# Editing an antibody against a DUF1330 domain protein

How does an antibody hold a mostly helical surface where greasy side chains lie among charged and polar ones? It has to cover the hydrocarbon without stranding groups that need water or a hydrogen-bond partner. That is the problem posed by this target, a DUF1330 domain-containing protein from Alphaproteobacteria.

Target sequence: MAKGYMVVHLNVTDPEQFERYREKVPATIAKYGGRYLVRGGAMETMEGDELPPRTVMLEFDSVEQAKAWYTSPEYQEIIGLRLGASTGQAQIVEGID

Starting antibody Fv: VH: QVQLVQSGAEVKKPGSSVKVSCKASGGSIKYLLISWVRQAPGQGLEWMGWIFPLKGKTNYAQKFQGRVIITADESSNTAYMELNSLKSEDTAVYYCAKGAFLFSFNSGSVKLLYFFIWGQGTMVTVSS VL: DIVLTQTPLSLPVSLGDQASISCRSSQSLVKIGGKVLLHWYLQKPGQSPKLLIYKVSYRFSGVPDRFSGSGSGTDFTLKISRVEAEDLGVYFCSQSSDDSPYTFGAGTKLELK

Folding the sequences together gives this model.
């Protein structure tokens, strides 16, 4: 079964509030079987327009599990903290497995 | 966890207005999507609209467009629903509720999913 | 508007019975990406509605596993495997698949016979 990936590029606009989000979000990810592959690692633009500088990549057992996490009450309780402390883009992408 | 506490019951005359409050605790109203849903006595539920204060966005059901104003005040951590030109058929319990949602930074669109925290309700009676 | 038709409107039961409540949509709730945004709420006497099941089949936190939701397209079902006294009240289905407007079923009253 192909894995599901959450790929996020963020520009953090309020670092103190973002930290409160960062403290809470791992528990929600773990509850839905997700794991971090990238959590704010260094980034270099190789081609095209620069993306927002903070990259997060999560791996879930499936696209459906990634969606289940994102729309869950647990994550939705805290999503406002991220939306208020950052801008950017997020996508769920199907893996090749 | 966020809690929502609403203002007390009101009795109003036809043609007047009502403003119901919904105070949040355990979190800032700024980051919540707050919907208003009403229930006439012995009837089902009817969605009226929502506000997302963080992005300054509102959405009103077509039926209430032009009569309802939904606002939020961050300093008092309170959302408000004002319904104008009241009629007897507006007699109902009015609920505020926190919604789960999707947000698009590119389009600024908000997609409501479901309601998972509800206020206790406010009875509004419209009678001569 | 998407109309949700619930049957039955009243469901008398004895404690321990199985119960089944139907919600039928006037049009398919399947959207691009396969998401179905059909939800169930319970309103106990004198209380506000409470979320029971979201997205057809996901139980909200604290909801016992005797509650299950199923369905697709236009036909959805809520089942209670063994009714308990705390389950009595009015059950509403709701859809958020269409924004224009969000709608609810008329309710099914689960009551002791």
């Amino acid at each position: 079964m192909a894995k599901g990936y959450m790929v996020v590029h963020l520009n953090v606009t309020d670092p103190e509030q973002f930290e409160r989000y960062r403290e809470k979000v791992p528990a929600t990810i773990a509850k839905y079987g997700g794991r971090y592959l990238v959590r704010g690692g260094a980034m270099e633009t190789m081609e095209g327009d620069e993306l927002p500088p903070r990259t997060v990549m999560l791996e879930f057992d499936s696209v459906e599990q990634a969606k289940a996490w994102y729309t869950s009450p647990e994550y939705q309780e805290i999503i406002g903290l991220r939306l208020g402390a950052s801008t950017g883009q997020a996508q769920i992408v199907e893996g090749i497995d | 966890q966020v809690q929502l506490v609403q203002s007390g019951a009101e009795v109003k005359k036809p043609g007047s207005s009502v403003k119901v409050s919904c105070k949040a605790s355990g979190g800032s109203i700024k980051y919540l999507l707050i919907s208003w849903v009403r229930q006439a006595p012995g009837q089902g539920l009817e969605w009226m609209g929502w506000i997302f204060p963080l992005k300054g966005k509102t959405n009103y059901a077509q039926k209430f467009q032009g009569r309802v104003i939904i606002t939020a005040d961050e300093s008092s951590n309170t959302a408000y629903m004002e319904l104008n030109s009241l009629k007897s058929e507006d007699t109902a319990v009015y609920y505020c509720a926190k919604g789960a949602f999707l947000f698009s930074f590119n389009s600024g669109s908000v997609k409501l999913l479901y309601f998972f925290i509800w206020g206790q309700g406010t009875m509004v009676t419209v009678s001569s | 508007d998407i109309v949700l038709t619930q049957t039955p409107l009243s469901l008398p039961v004895s404690l321990g019975d199985q119960a089944s409540i139907s919600c039928r949509s006037s049009q398919s709730l399947v959207k691009i990406g396969g998401k179905v945004l059909l939800h169930w709420y319970l309103q106990k006497p004198g209380q506000s509605p409470k979320l029971l099941i979201y997205k057809v089949s996901y139980r909200f936190s604290g909801v016992p596993d005797r509650f299950s939701g199923s369905g697709s397209g236009t036909d959805f079902t809520l089942k209670i495997s063994r009714v308990e006294a705390e389950d009595l009240g009015v059950y509403f289905c709701s859809q958020s698949s269409d924004d224009s407007p969000y709608t609810f079923g008329a309710g099914t009253k689960l009551e002791l016979k």

Every structure and binding outcome here is computed, not measured. H: and L: mark the antibody's heavy and light chains, and residues without a prefix belong to the target. Numbering runs sequentially along each chain. Each mutant is made from, and compared with, the current lead, which at first is the starting design.

## H: Y to I at position 114

Would Y to I at H:114 hurt the predicted grip on the target? Yes, badly. In CDR-H3, H:Y114 hydrogen-bonds to the T71 backbone and rests against P73. With isoleucine, no reliable bound arrangement emerges. Losing both the hydroxyl and the ring is the likely cause, though this edit cannot separate their roles.

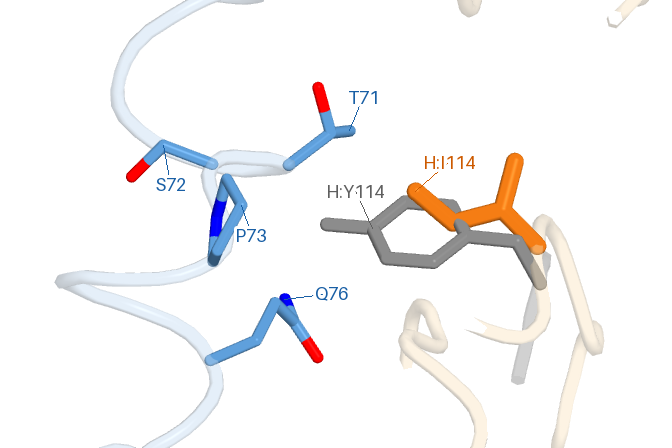
Y to I at H:114 near T71 and P73, with the old side chain gray, the new one orange and target residues blue. Throughout, dashed lines are the polar contacts of just the one model drawn; the text follows the consensus of the predictions, so the two can differ.

## L: K to L at position 35

Does K to L at L:35 lose or gain predicted affinity? It gains. The CDR-L1 lysine has no lasting contact, whereas leucine lies against K67, and the L:G33 backbone gains a hydrogen bond to that same residue. Leucine probably suits the hydrocarbon stem of K67 while removing a like charge nearby. This mutant becomes the current lead.

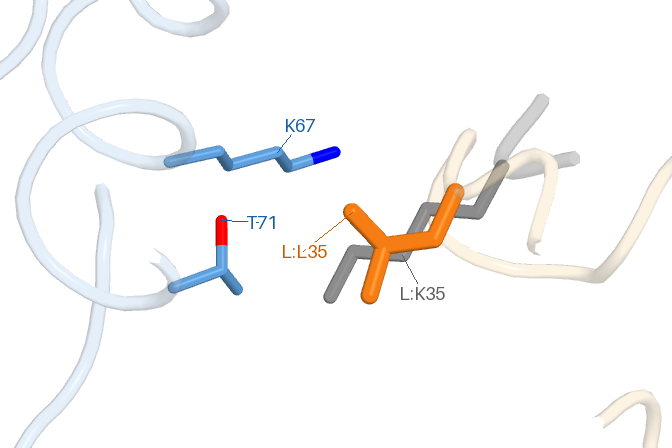
K to L at L:35, with K67 and T71.

## H: F to V at position 116

Does F to V at H:116 weaken modelled binding? Yes, sharply. The CDR-H3 phenylalanine covers P73 and Q76, but valine only grazes P73. It appears too short to replace the ring.

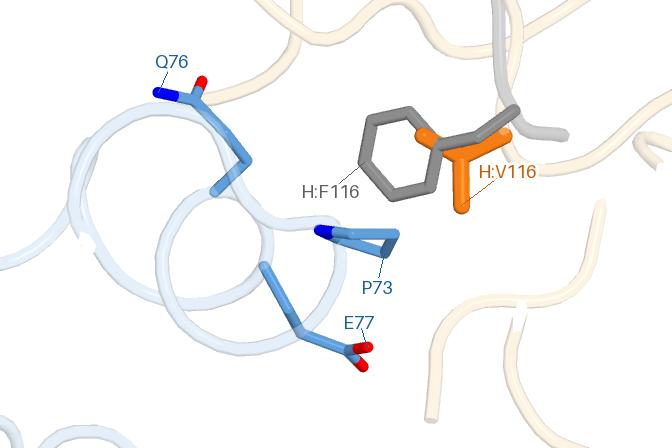
F to V at H:116, with P73, Q76 and E77.

## H: F to L at position 105

Is the mutant with F to L at H:105 predicted to be the better binder? No, it is predicted to be worse. H:F105 in CDR-H3 lies against L83 and T87, while leucine merely brushes G88 and Q89. H:Y31 also shifts from L81 to G84. Hydrophobic character alone does not seem to be enough here.

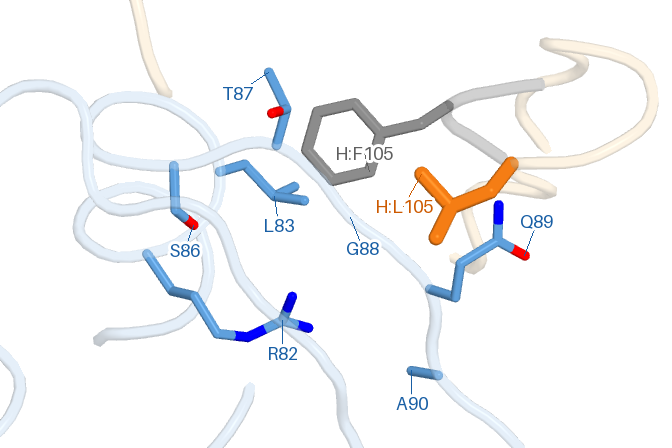
F to L at H:105, with L83, T87, G88 and Q89.

## L: Y to F at position 54

True or false: Y to F at L:54 makes a weaker predicted binder. True. This framework tyrosine sits against P73, and phenylalanine keeps that contact while adding S72. The hydroxyl has no evident target partner to lose, so the contacts leave the decline unexplained.

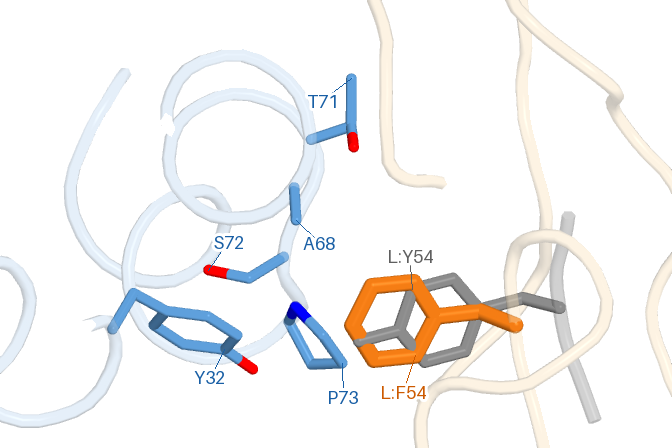
Y to F at L:54, with S72 and P73.

## H: F to V at position 105

Up, down or flat: where does F to V at H:105 send predicted binding? Down. Valine gives up L83 and T87 and scarcely reaches G88. H:F103 also loses L83, and H:Y31 again trades L81 for G84. Both smaller side chains fall short, suggesting that the ring's reach helps seat this part of the interface.

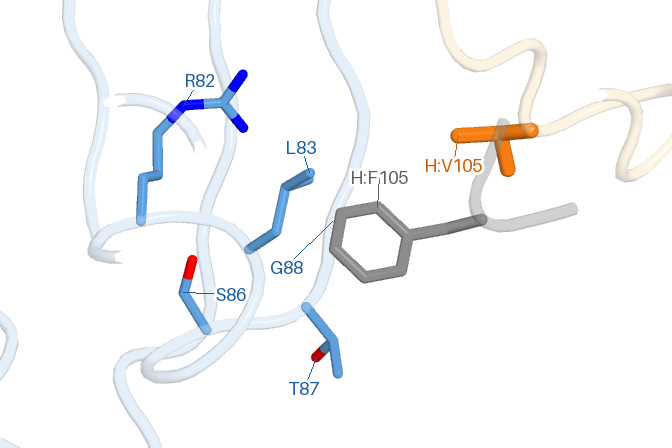
F to V at H:105, with L83, T87 and G88.

## H: A to L at position 100

Would A to L at H:100 hurt the modelled grip? Yes, severely. The CDR-H3 alanine sits against Q76, and the leucine mutant has no trustworthy placement on the target. The space probably fits a methyl group and little more.

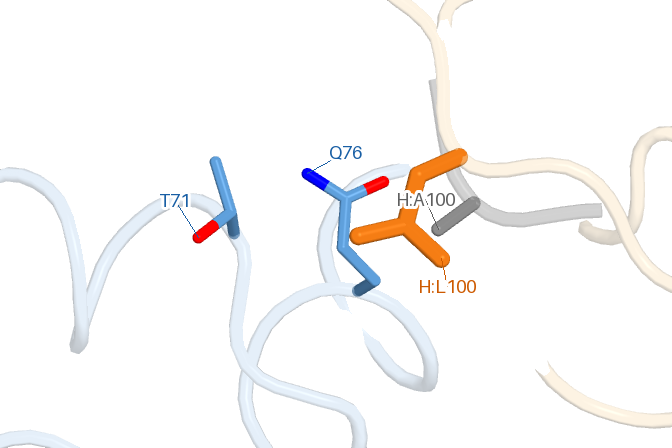
A to L at H:100, with T71 and Q76.

## H: F to Y at position 116

Is affinity expected to rise or fall with F to Y at H:116? Neither. Tyrosine keeps the P73 contact and trades packing against Q76 for a hydrogen bond to E77. Set beside the valine result, this suggests that the ring is what matters. The current lead keeps phenylalanine.

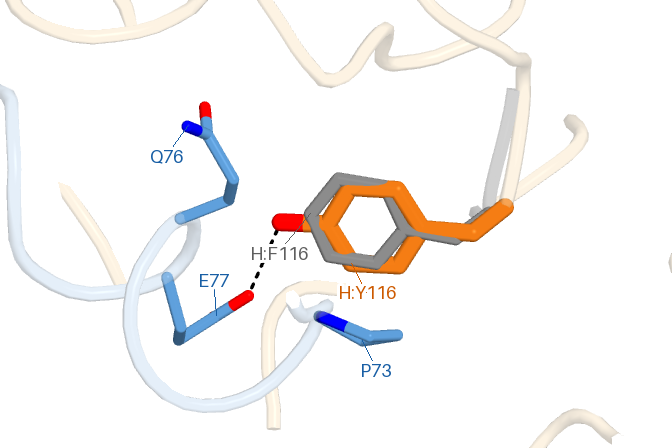
F to Y at H:116, with P73, Q76 and E77.

## L: S to T at position 61

Does S to T at L:61 weaken predicted binding? No, it looks unaffected. The CDR-L2 serine has no stable contact at this stage, while threonine hydrogen-bonds to E74. Such a bond may do little more than replace one to water. The edit is not kept.

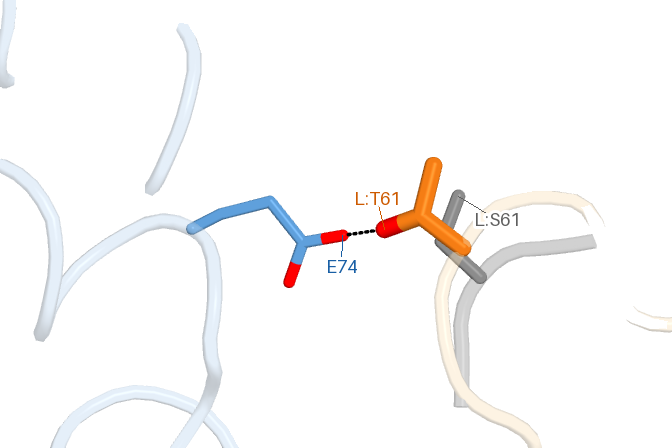
S to T at L:61, with E74.

## L: F to M at position 60

Is F to M at L:60 predicted to give the better binder? No, a comparable one. Both side chains meet P73 from CDR-L2, so flexible methionine apparently covers the proline about as well as a ring does. Phenylalanine stays.

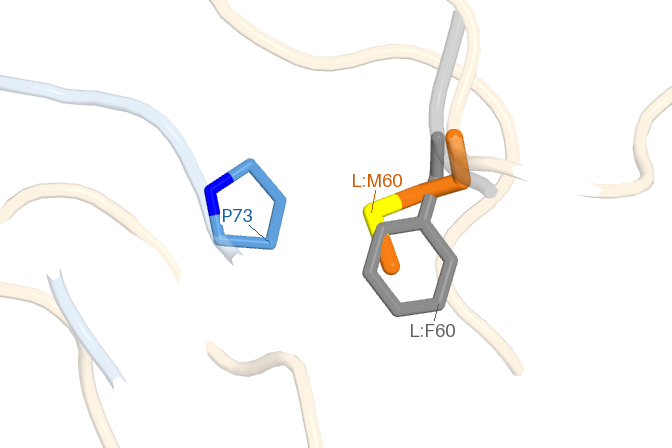
F to M at L:60, with P73.

## L: G to I at position 33

True or false: G to I at L:33 lowers predicted affinity. False, it raises it. The backbone hydrogen bond from this CDR-L1 position to K67 persists, and L:K55 now packs against T71. Isoleucine adds no clear contact of its own, so it may act by restricting the loop's shape. This mutant becomes the current lead.

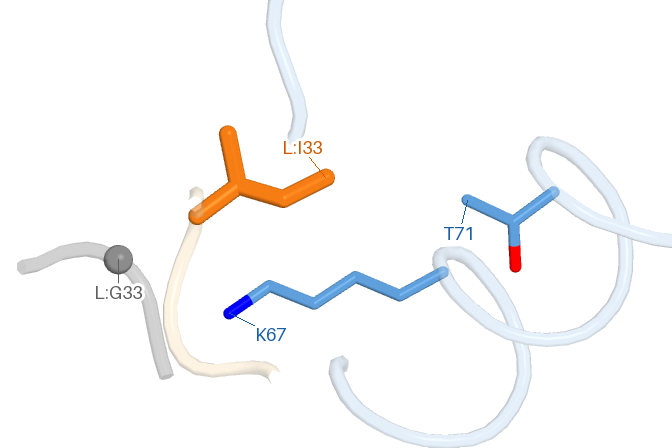
G to I at L:33, with K67 and T71.

## H: L to V at position 113

Does computed binding go up, go down or stay flat with L to V at H:113? It goes far down. The CDR-H3 leucine reaches T71, and the shorter valine makes no lasting contact. H:L102 picks up T71, H:F105 meets Q89 and L:Y54 hydrogen-bonds to Y32, but H:Y31 loses its packing against Q17 and L81. Removing one carbon seems to unsettle the wider fit.

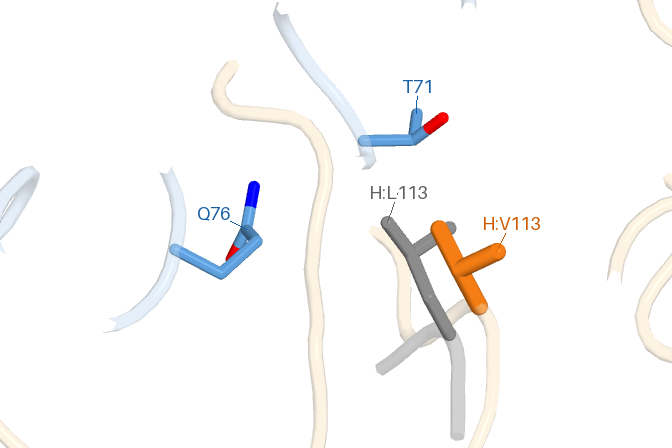
L to V at H:113, with T71 and Q76.

## L: F to Y at position 60

Would F to Y at L:60 loosen the predicted grip? No, it should hold steady. Tyrosine rests on P73 just as phenylalanine and methionine do, which points to a tolerant position. The current lead is unchanged.

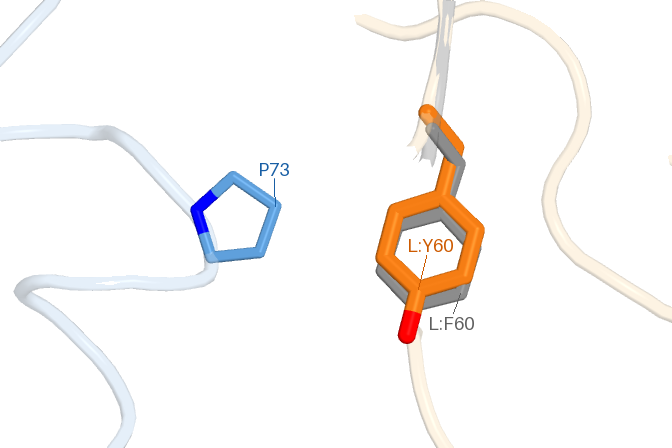
F to Y at L:60, with P73.

## L: G to E at position 34

Does G to E at L:34 gain or lose modelled affinity? It loses. Glycine and glutamate both make only glancing contact with K67, and no salt bridge appears despite the opposite charges. The contacts do not account for the loss, though CDR-L1 may need glycine's backbone freedom here.

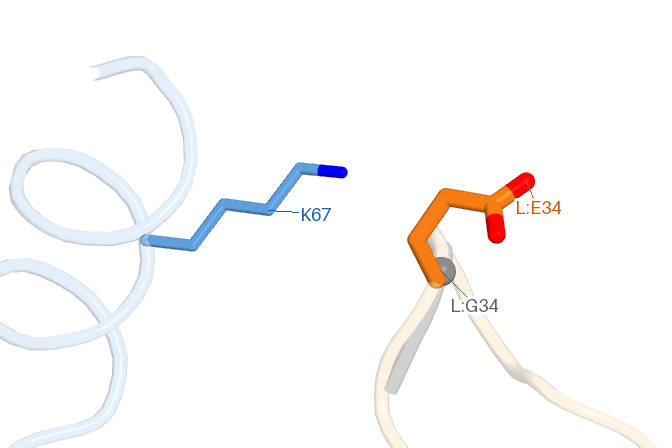
G to E at L:34, with K67.

## H: F to V at position 103

Does F to V at H:103 weaken predicted binding? Yes, greatly. The CDR-H3 ring presses against L83, while valine holds no stable contact. H:F105 also loses T87 and H:Y31 loses L81, and a new hydrogen bond from L:Y54 to Y32 does not make up for it. The ring probably supports its neighbors as well as covering L83.

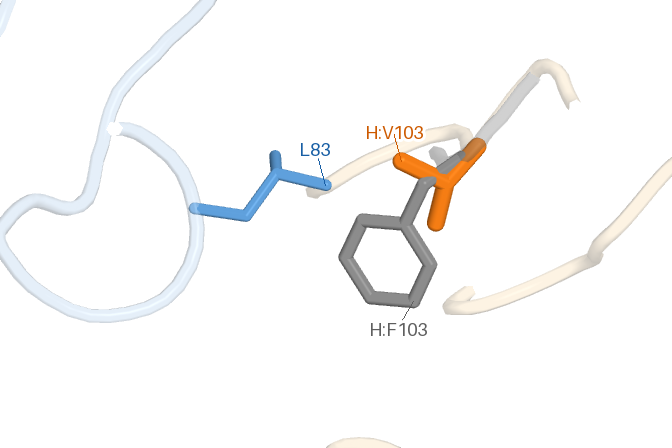
F to V at H:103, with L83.

## H: I to W at position 117

Is the mutant with I to W at H:117 predicted to bind better? No, about equally. Isoleucine in CDR-H3 only skims E77, whereas tryptophan lies against it, and H:F52 gains contact with L83. Covering a charged side chain may cost as much as the added packing earns. The edit is not kept.

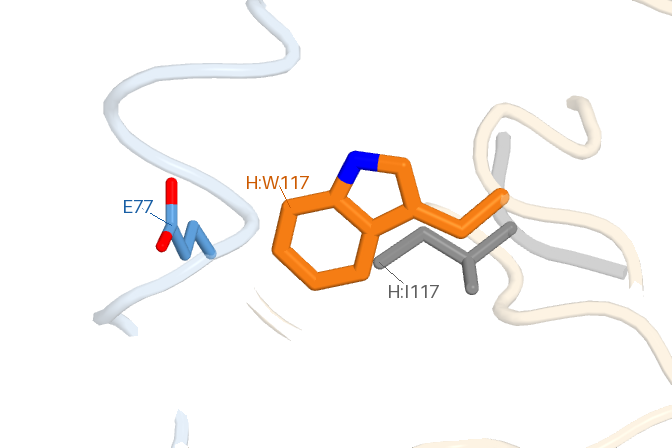
I to W at H:117, with E77.

## L: Y to R at position 58

True or false: Y to R at L:58 makes a weaker modelled binder. False, binding barely shifts. The CDR-L2 tyrosine sits against A68, while arginine lightly touches Y32, Q65 and A68. Close packing here seems to contribute little. Tyrosine stays.

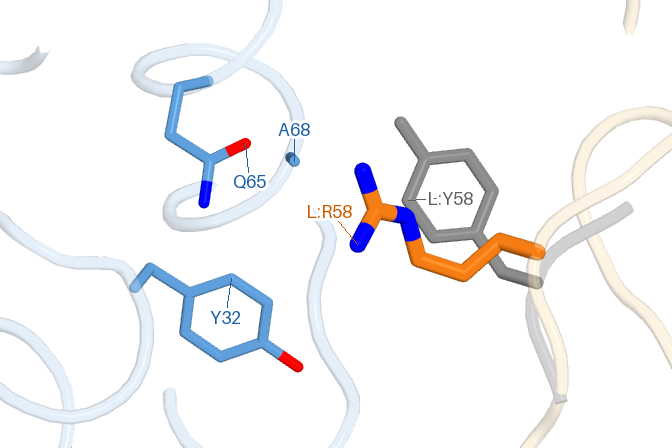
Y to R at L:58, with Y32, Q65 and A68.

## H: Y to L at position 31

Up, down or flat: what does Y to L at H:31 do to predicted binding? Up. In CDR-H1, tyrosine hydrogen-bonds to Q17 and packs against Q17, G80 and L81. Leucine lets go of Q17 but keeps G80 and L81. A compact nonpolar side chain may fit that helix surface better, and the hydrogen bond appears dispensable. This mutant becomes the current lead.

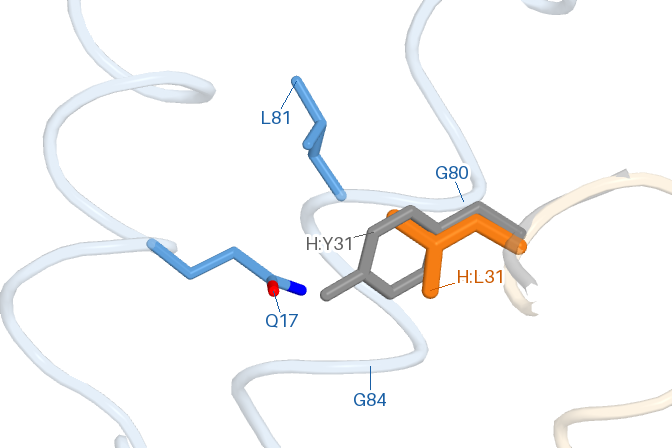
Y to L at H:31, with Q17, G80 and L81.

## The resulting design

The best design carries K to L at L:35, G to I at L:33 and Y to L at H:31. It is predicted to bind far better than the start, and its interface is modelled with confidence.

Final sequence: VH: QVQLVQSGAEVKKPGSSVKVSCKASGGSIKLLLISWVRQAPGQGLEWMGWIFPLKGKTNYAQKFQGRVIITADESSNTAYMELNSLKSEDTAVYYCAKGAFLFSFNSGSVKLLYFFIWGQGTMVTVSS VL: DIVLTQTPLSLPVSLGDQASISCRSSQSLVKIIGLVLLHWYLQKPGQSPKLLIYKVSYRFSGVPDRFSGSGSGTDFTLKISRVEAEDLGVYFCSQSSDDSPYTFGAGTKLELK

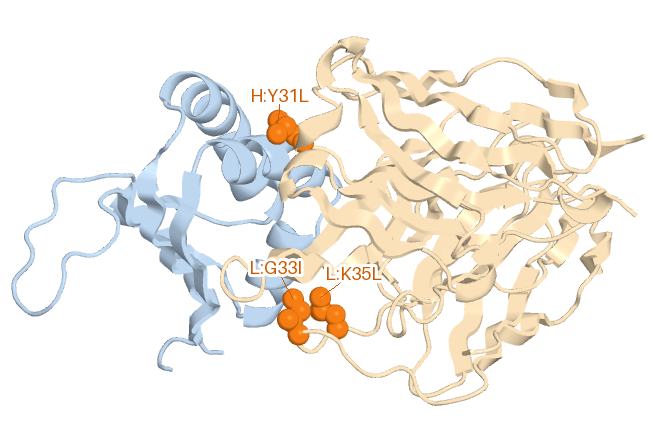
The whole final complex, with the target pale blue, the binder pale orange and the side chains that differ from the start as orange spheres.

## What this target wants from a binder

The predictions favor a CDR-H3 that keeps its close fit to the target from T71 to T87. That means phenylalanine at H:103 and H:105 over L83, leucine at H:113 against T71, tyrosine at H:114 by T71 and P73, and an aromatic ring at H:116. H:100, against Q76, is best left small. The salt bridge from H:K98 to E77 and the backbone hydrogen bond from H:F101 to Q76 appear in both the starting and final models, but no mutant tests them.

Around that core, the predicted gains come from aliphatic side chains: leucine at H:31 against G80 and L81, leucine at L:35 against K67, and isoleucine at L:33, whose backbone bonds to K67. The models prefer tyrosine to phenylalanine at L:54 and glycine to glutamate at L:34. They tolerate the edits tried at L:58, L:60, L:61 and H:117.

The predictions argue against shrinking the large CDR-H3 side chains, crowding H:100 or counting on an extra hydrogen bond to E74 or E77 to improve binding.